Client: The target is a DUF7668 domain-containing protein: MHGYQIRTLIEKMYLIQRLIVEQNWDELKKTCKIACEVEEILYEINQYPGKITCCENINDFFDTLVLGDFDGFNIYATIDFWYDNEQSDLSMECYAEFYGRLLKSITLNKVHVF

The starting antibody Fv is: VH: QVQLVQSGGGVVQPGRSLKLSCLASGYSIALSSMNWVKQRPGRGLEWIGRIEGSKGPTHYNQDFKDRFTISRDKSKNTLYLQMNSLRPEDTAVYYCARIQLKGLADWGQGTLVTVSS VL: DIQMTQSPSTLSASVGDRVTITCKASENIRYYLSWYQQKPGKAPKLLIYGASQLQTGVPSRFSGSGSGTDFTLTISSLQPDDFATYYCGQIGSRPLTFGQGTKVEVK

Computed backbone of the complex, before any changes:
């Protein structure tokens, strides 16, 4: 997978995570396809005693990225959520479709402790 | 720097109980999935179970669920394995491990438990 | 429970050889597969996560490939430090399960 595709993917996943943290569901629905229920996302994020926060450093965010097998077009990826500015075991999984440099679509599959 | 330092092993008689400890440093166990893994002498790895970072739900391999209990003390940053009704087949090295990157990325040094008369 | 089957169980090799170890899952685990190295008296060490991603500090002669049910660990040119037992493990479904191990020993 090319560096420019990884950068596009991580920037989009960062935006998606921020919208979840802010609970801006209307903007989330405009930003990605959603293959899970908002109620399921809320259930998972509310199991934690601390405050859900956005990672302030994109590099620390990137360090939690796990990429699936890339077939030249499609890829799964996971990234972790943060609580009180500390990395947690809670992740979001996305499915991305690329056409060259273009991120054609991205789907939020689930929020889950893997 | 992440470290997991284990303690609490030893030789015990069948039917007795033992509590293993795993002290974490370099991160808070309060947000992490912490695991126990068993390895019998000359054998492979067997997952016992874990405690998740959130409100601490636990998940167990069915083979251990009735006798082993995973817990933690967040104030001591310490993970525990309570082993009850020990049997000779429980003789093994026991590892604690932290999930990172969707794998068991950090491991303790292992604790030997020997169950014999 | 997802069964993980490694092949071979034991492998004799010389320094410089290309070594290939396979791992088969009884169900689709997508990319949630890791490879571990273990030496006698030591804890396992994570080598590969996400089927193909190299853990920090692991030499580039190690590589992983595969998705779904069939996975491969490759050592491109075996070094003296690589004589060890290797395990695959999956985290895609609870309980977490491991392959039975592959011992790589000197020929």
């Amino acid at each position: 997978m090319h560096g420019y595709q990884i950068r596009t993917l991580i920037e989009k996943m960062y935006l998606i995570q921020r919208l979840i943290v802010e609970q801006n569901w209307d903007e989330l629905k405009k930003t990605c396809k959603i293959a899970c229920e908002v109620e399921e996302i809320l259930y998972e994020i509310n199991q934690y005693p601390g405050k859900i926060t956005c990672c302030e450093n994109i590099n620390d965010f990137f360090d939690t990225l796990v990429l699936g097998d890339f077939d030249g077009f499609n890829i799964y990826a996971t990234i972790d959520f943060w609580y009180d500015n500390e990395q947690s075991d809670l992740s979001m999984e996305c499915y991305a479709e690329f056409y060259g440099r273009l991120l054609k679509s991205i789907t939020l599959n689930k929020v889950h402790v893997f | 720097q992440v470290q997991l330092v284990q303690s609490g092993g030893g030789v015990v008689q069948p039917g007795r109980s033992l509590k293993l400890s795993c002290l974490a440093s370099g991160y808070s166990i309060a947000l992490s999935s912490m695991n126990w893994v068993k390895q019998r002498p000359g054998r492979g790895l067997e997952w016992i179970g874990r405690i998740e970072g959130s409100k601490g739900p636990t998940h167990y391999n069915q083979d251990f669920k009735d006798r082993f209990t995973i817990s933690r003390d967040k104030s001591k940053n310490t993970l525990y394995l309570q082993m009850n009704s020990l049997r000779p087949e429980d003789t093994a090295v026991y590892y604690c491990a932290r999930i990172q990157l969707k794998g068991l990325a950090d491991w303790g040094q292992g604790t030997l438990v020997t169950v014999s008369s | 429970d997802i069964q993980m089957t490694q092949s071979p169980s034991t492998l004799s090799a010389s320094v410089g050889d290309r070594v290939t170890i396979t791992c088969k899952a009884s169900e689709n685990i997508r990319y949630y597969l890791s490879w571990y190295q273990q030496k006698p008296g030591k804890a396992p060490k994570l080598l590969i996560y996400g089927a193909s991603q190299l853990q920090t500090g692991v030499p580039s002669r190690f590589s992983g490939s595969g998705s779904g049910t069939d996975f491969t660990l490759t050592i491109s040119s075996l070094q003296p430090d690589d004589f060890a037992t290797y395990y695959c493990g999956q985290i895609g479904s609870r309980p977490l399960t491991f392959g039975q191990g592959t011992k790589v020993e000197v020929k």

Consultant: Every structure and outcome here is a prediction, with no binding measurement behind it.

Client: Numbering sequentially along each chain, with H: and L: for the binder's heavy and light chains and no prefix for the target, what does L:Y32R do in the first round?

Consultant: Predicted affinity falls sharply. In CDR-L1, L:Tyr32 lies against Thr78 and Phe114 and hydrogen-bonds to Glu93. Arginine might seem a natural partner for that glutamate, but the variant cannot be placed reliably, so no new contacts explain the loss.

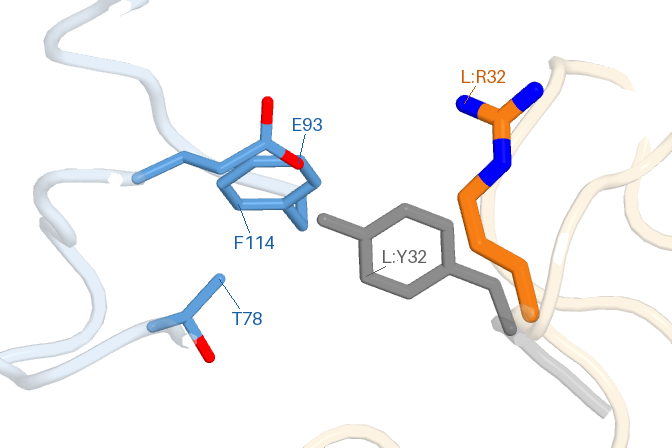
L:Y32R is overlaid on the earlier pose, with the old side chain gray, the new one orange, and target Thr78, Glu93 and Phe114 blue. Dashes in these pictures mark polar contacts in a single prediction; the text follows the consensus of the predictions, so the two can differ.

Client: What about H:S33H in CDR-H1?

Consultant: It ranks far worse. H:Ser33 fits against Asp89, hydrogen-bonding to it through both backbone and side chain. The histidine variant has no dependable pose; possibly the ring is too large for this spot.

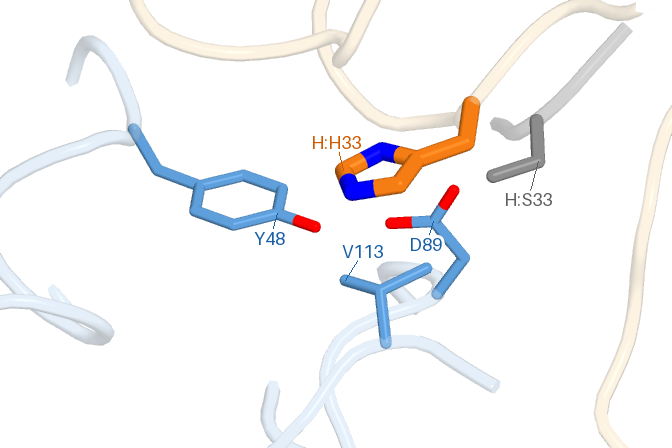
H:S33H is shown with target Tyr48, Asp89 and Val113.

Client: And H:L101R in CDR-H3?

Consultant: Predicted affinity rises, and this becomes the working design. Leucine's nonpolar contact with Val66 gives way to a hydrogen bond from arginine to the Asp63 backbone. Elsewhere, L:Tyr31 gains a hydrogen bond to Glu93, while some packing against Tyr48, Thr78 and Phe114 is lost. The new polar contacts may outweigh that packing.

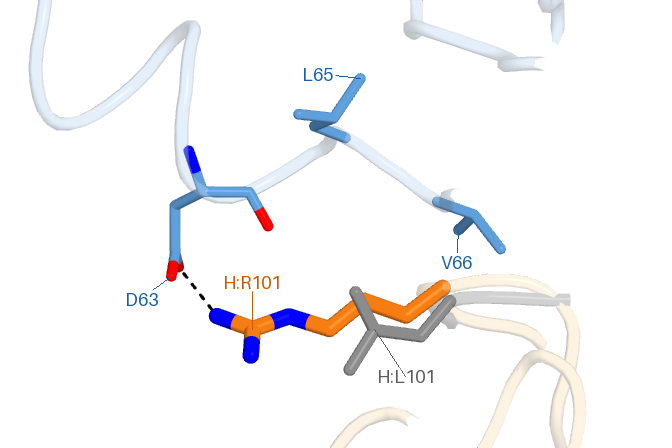
H:L101R appears beside target Asp63, Leu65 and Val66.

Client: How does H:G53N in CDR-H2 fare?

Consultant: It comes out far behind in the prediction. Asparagine touches Tyr48 and hydrogen-bonds to it, but glycine's backbone bond to Asp89 disappears, and neighbouring H:Ser54 leaves Gln47 and Tyr48. The loop probably sits best without a side chain here.

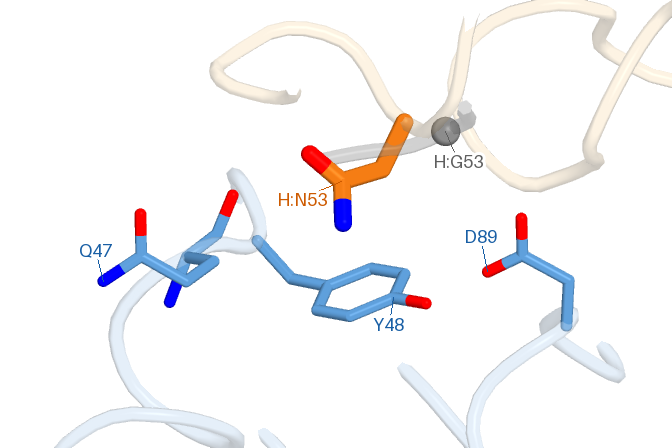
H:G53N is drawn with target Gln47, Tyr48 and Asp89.

Client: What if it is paired, as H:S32Y/H:G53N?

Consultant: Predicted affinity is lower than the working design's. H:Ser32 only grazes Asp89, whereas tyrosine lies along Gln87, Ser88 and Asp89 and bonds to the Gln87 backbone. H:Asn53 meets Gln47 and Tyr48 but still lacks the Asp89 bond. The drop is smaller than with H:G53N alone, suggesting that tyrosine partly compensates.

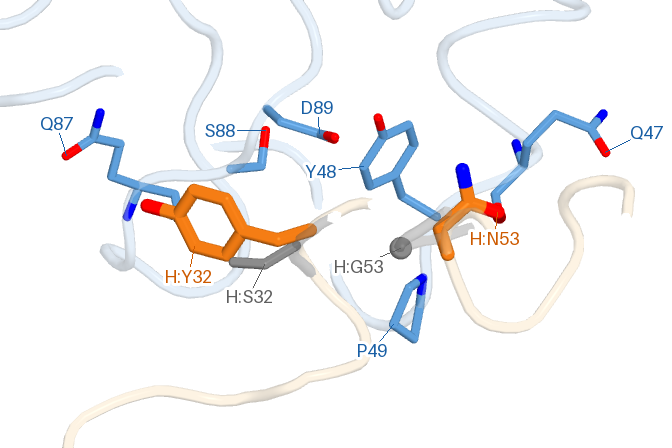
H:S32Y/H:G53N is shown among target Gln47, Tyr48, Gln87, Ser88 and Asp89.

Client: What comes of H:G103A/L:Q53N?

Consultant: The pair ranks better, and both changes join the working design. H:Ala103 in CDR-H3, like the glycine, has no lasting target contact. In CDR-L2, the shorter L:Asn53 keeps glutamine's hydrogen bond to the Leu67 backbone but gives up its packing against Val66 and Leu67. H:Leu31 also regains Tyr48. Alanine might stiffen its loop, but the contacts do not clearly explain the gain, and neither change can be credited alone.

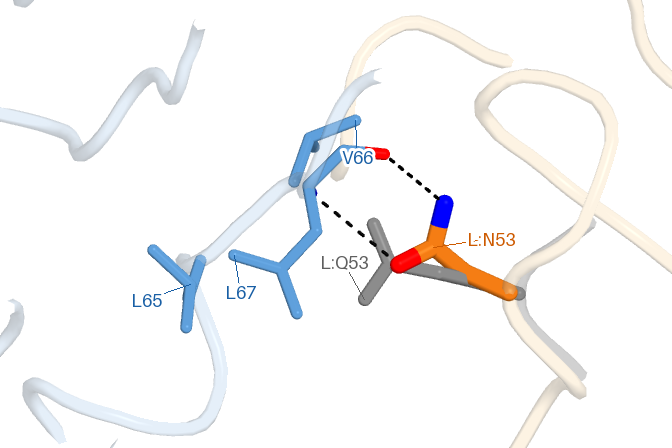
L:Q53N appears with target Leu65, Val66 and Leu67.

Client: How about H:S54A/H:K102R?

Consultant: Predicted affinity is about the same, so neither is kept. Alanine rests against Gln47 and Tyr48 as serine does, suggesting that the hydroxyl is dispensable. In CDR-H3, arginine preserves lysine's salt bridge to Asp80, hydrogen bond to Ser91 and contact with Phe114, and also reaches Val66. Either long, positive side chain seems able to serve here.

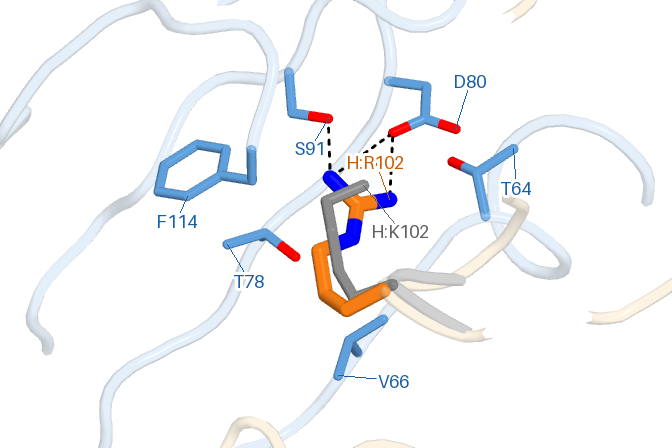
H:K102R is drawn with target Val66, Asp80, Ser91 and Phe114.

Client: The next round combines H:L31Y/H:S33V/H:R101N/L:R30H. What happens?

Consultant: Predicted affinity falls a long way. H:Tyr31 retains leucine's contacts and adds a hydrogen bond to Asp84, but H:Val33 has no hydroxyl to offer Asp89. H:Asn101 keeps a Val66 contact while losing the salt bridge that arginine now makes with Asp63. L:His30 forfeits the bridge to Glu93 and merely brushes Tyr76. These lost bonds to acidic residues may be responsible, though their effects cannot be separated.

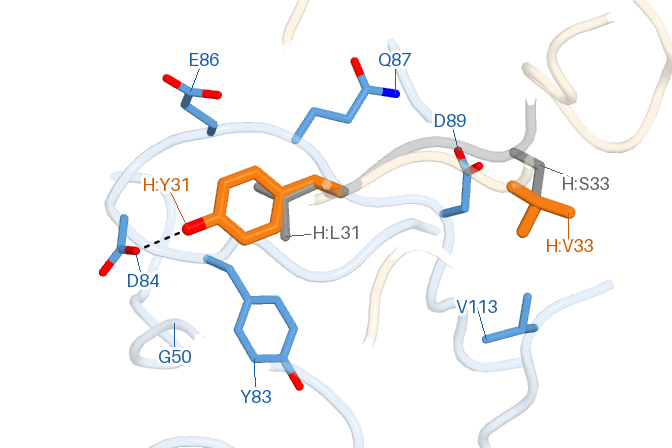
H:L31Y/H:S33V is shown with target Tyr83, Asp84, Glu86 and Asp89.

Client: And H:L31P/H:S33I?

Consultant: That ranks worse, and the binder shifts on the target. H:Leu31 nestles among Tyr48, Tyr83, Glu86 and Ser88 and makes a backbone-to-backbone bond with Asp89; proline keeps only Glu86. H:Ile33 touches Asp89 without serine's hydrogen bonds, and H:Gly53 loses its bond too. H:Arg50 gains a salt bridge to Asp89, which apparently cannot replace that network.

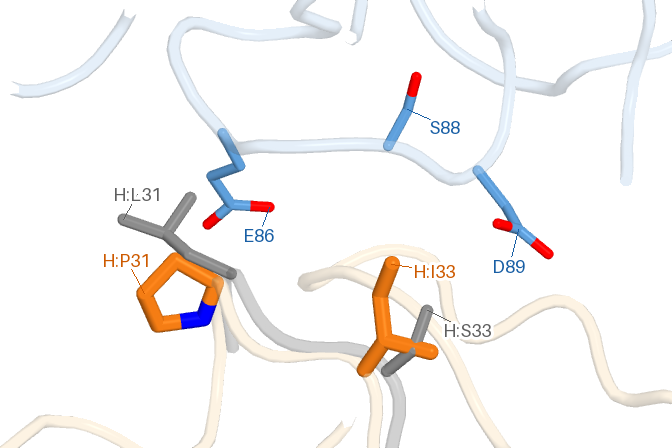
H:L31P/H:S33I appears with target Glu86, Ser88 and Asp89, with the old binder overlaid on the new pose.

Client: What does L:G92Q in CDR-L3 do?

Consultant: It comes out about level in the prediction and is not carried forward. Neither glycine nor glutamine engages the target consistently, which probably explains the indifference.

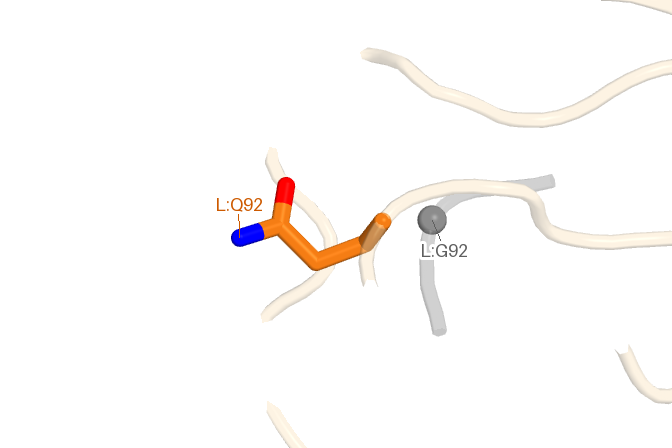
L:G92Q is shown with no target residue near enough to draw.

Client: Where does H:G53K/L:R30Y land?

Consultant: Far behind in the prediction. H:Lys53 forms a salt bridge with Glu44 and touches Gln47, Tyr48 and Val113, yet the backbone bond to Asp89 goes again, and its neighbours lose packing. L:Tyr30 gives up the Glu93 bridge with nothing stable in return. Either change could contribute, but the pattern resembles the other replacements of H:Gly53.

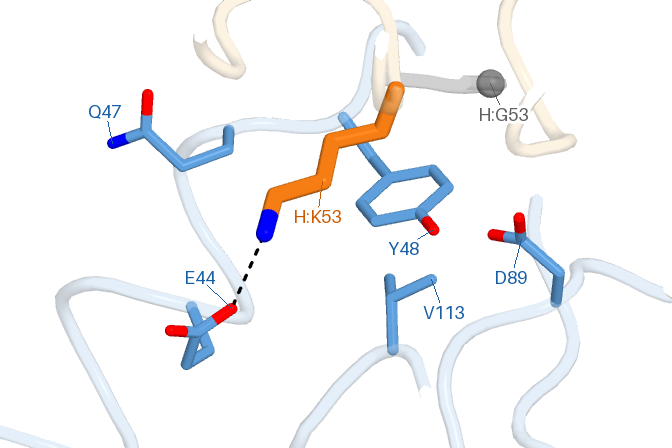
H:G53K is drawn with target Glu44, Gln47, Tyr48, Asp89 and Val113.

Client: What about H:S54V?

Consultant: Predicted affinity is much lower. Valine keeps Tyr48, trades Gln47 for Tyr83 and gains a backbone bond to Asp89, while L:Tyr31 loses its bond to Glu93. Those contacts hardly account for so large a drop. Since alanine is tolerated alongside H:K102R, valine's branched shape may fit this loop poorly.

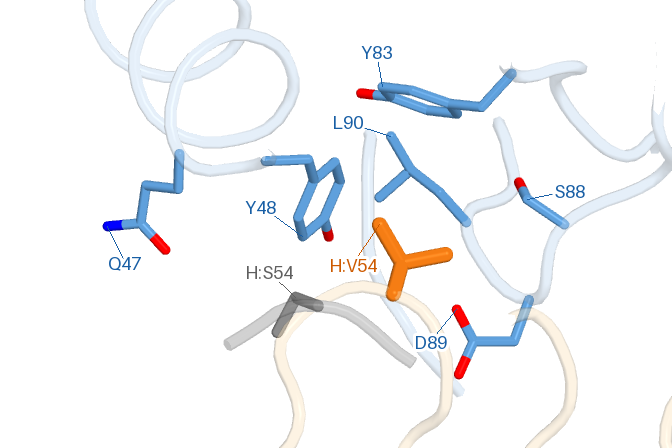
H:S54V appears among target Gln47, Tyr48, Tyr83 and Asp89.

Client: How does H:S28T/H:E52K/H:K102R/L:Y31F compare?

Consultant: It ranks much worse. H:Thr28 hydrogen-bonds to Glu86, which serine only skims, and H:Lys52 swaps a Val113 contact for a salt bridge to Glu44. However, H:Arg102 now turns to Thr78 and the His112 backbone, leaving Asp80, Ser91 and Phe114. L:Phe31 keeps the ring's packing but lacks the hydroxyl for Glu93, and H:Gly53 releases Asp89. No single cause is isolated, though arginine's earlier neutral showing suggests that its surroundings matter.

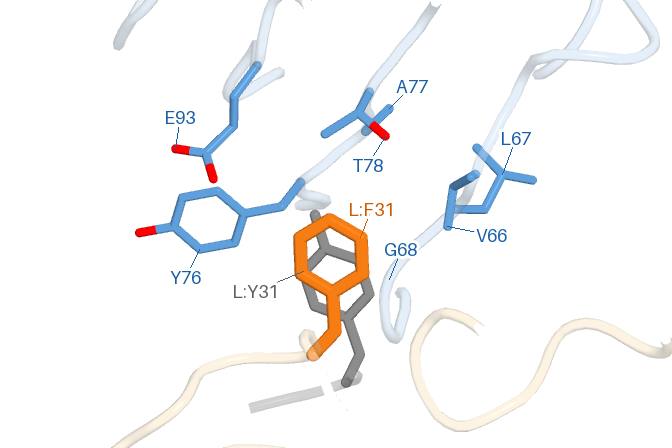
L:Y31F is shown with target Val66, Leu67, Gly68, Tyr76 and Glu93.

Client: And H:Q100N/H:R101L/L:R30G/L:Y32I?

Consultant: Predicted affinity is higher, so all four enter the working design. H:Asn100 keeps glutamine's hydrogen bond to Gln87. The restored H:Leu101 loses the Asp63 bridge but stays against Val66, now joined by H:Lys102. L:Gly30 drops the Glu93 bridge, and L:Ile32 loses tyrosine's bond to Glu93 and most of its contact with Phe114. These are mostly losses, so the contacts leave the gain unexplained. They do suggest that both salt bridges are dispensable in this combination.

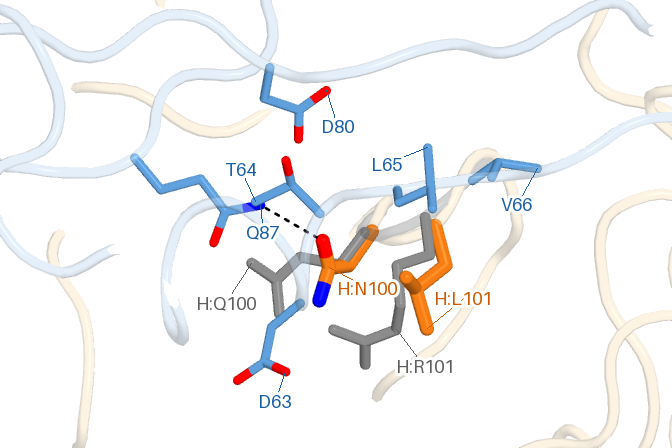
H:Q100N/H:R101L is drawn with target Asp63, Val66, Asp80 and Gln87.

Client: What is the effect of H:R50V in CDR-H2?

Consultant: Predicted affinity falls, so arginine stays. H:Arg50 hydrogen-bonds to the Phe114 backbone, whereas short, nonpolar valine makes no sustained contact. L:Tyr31 gains packing against Val66 and Leu67, apparently too little to compensate.

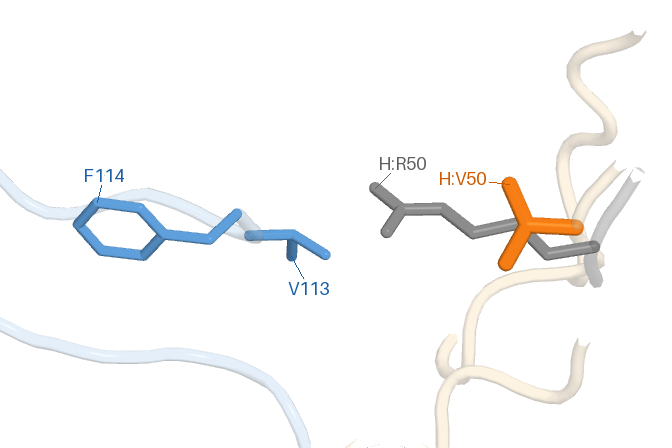
H:R50V appears beside target Val113 and Phe114.

Client: Which design is best overall?

Consultant: The one carrying H:Q100N/H:G103A/L:R30G/L:Y32I/L:Q53N, with H:Leu101 back as it began. It ranks far better than the start, and its interface is predicted with confidence: VH: QVQLVQSGGGVVQPGRSLKLSCLASGYSIALSSMNWVKQRPGRGLEWIGRIEGSKGPTHYNQDFKDRFTISRDKSKNTLYLQMNSLRPEDTAVYYCARINLKALADWGQGTLVTVSS VL: DIQMTQSPSTLSASVGDRVTITCKASENIGYILSWYQQKPGKAPKLLIYGASNLQTGVPSRFSGSGSGTDFTLTISSLQPDDFATYYCGQIGSRPLTFGQGTKVEVK

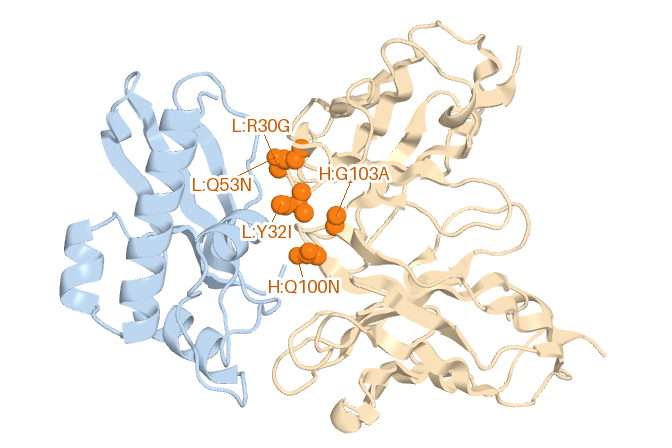
The final complex shows the target in pale blue and the binder in pale orange, with side chains that differ from the start as orange spheres.

Client: So what does this target want from a binder?

Consultant: The predictions favor close hydrogen bonding around Asp89, supplied by the backbones of H:Leu31, H:Ser33 and H:Gly53 and by that serine's hydroxyl. That suggests a sizeable hydrophobic side chain at H:31, serine at H:33 and glycine at H:53, with something small at H:54 against Gln47 and Tyr48.

They also favor a long, positive side chain at H:102 for Asp80 and Ser91, and arginine at H:50 to reach the Phe114 backbone. The best design keeps amides at H:100 and L:53 for Gln87 and the Leu67 backbone, H:Leu101 and L:Tyr49 against Val66, and L:Tyr31 for Tyr76 and Glu93, although their separate contributions are less certain.

The predictions disfavor bulk at H:33 or H:53, valine at H:50 or H:54, and arginine at L:32. Extra contacts, even salt bridges, do not raise predicted affinity in any variant that gives up hydrogen bonds to Asp89.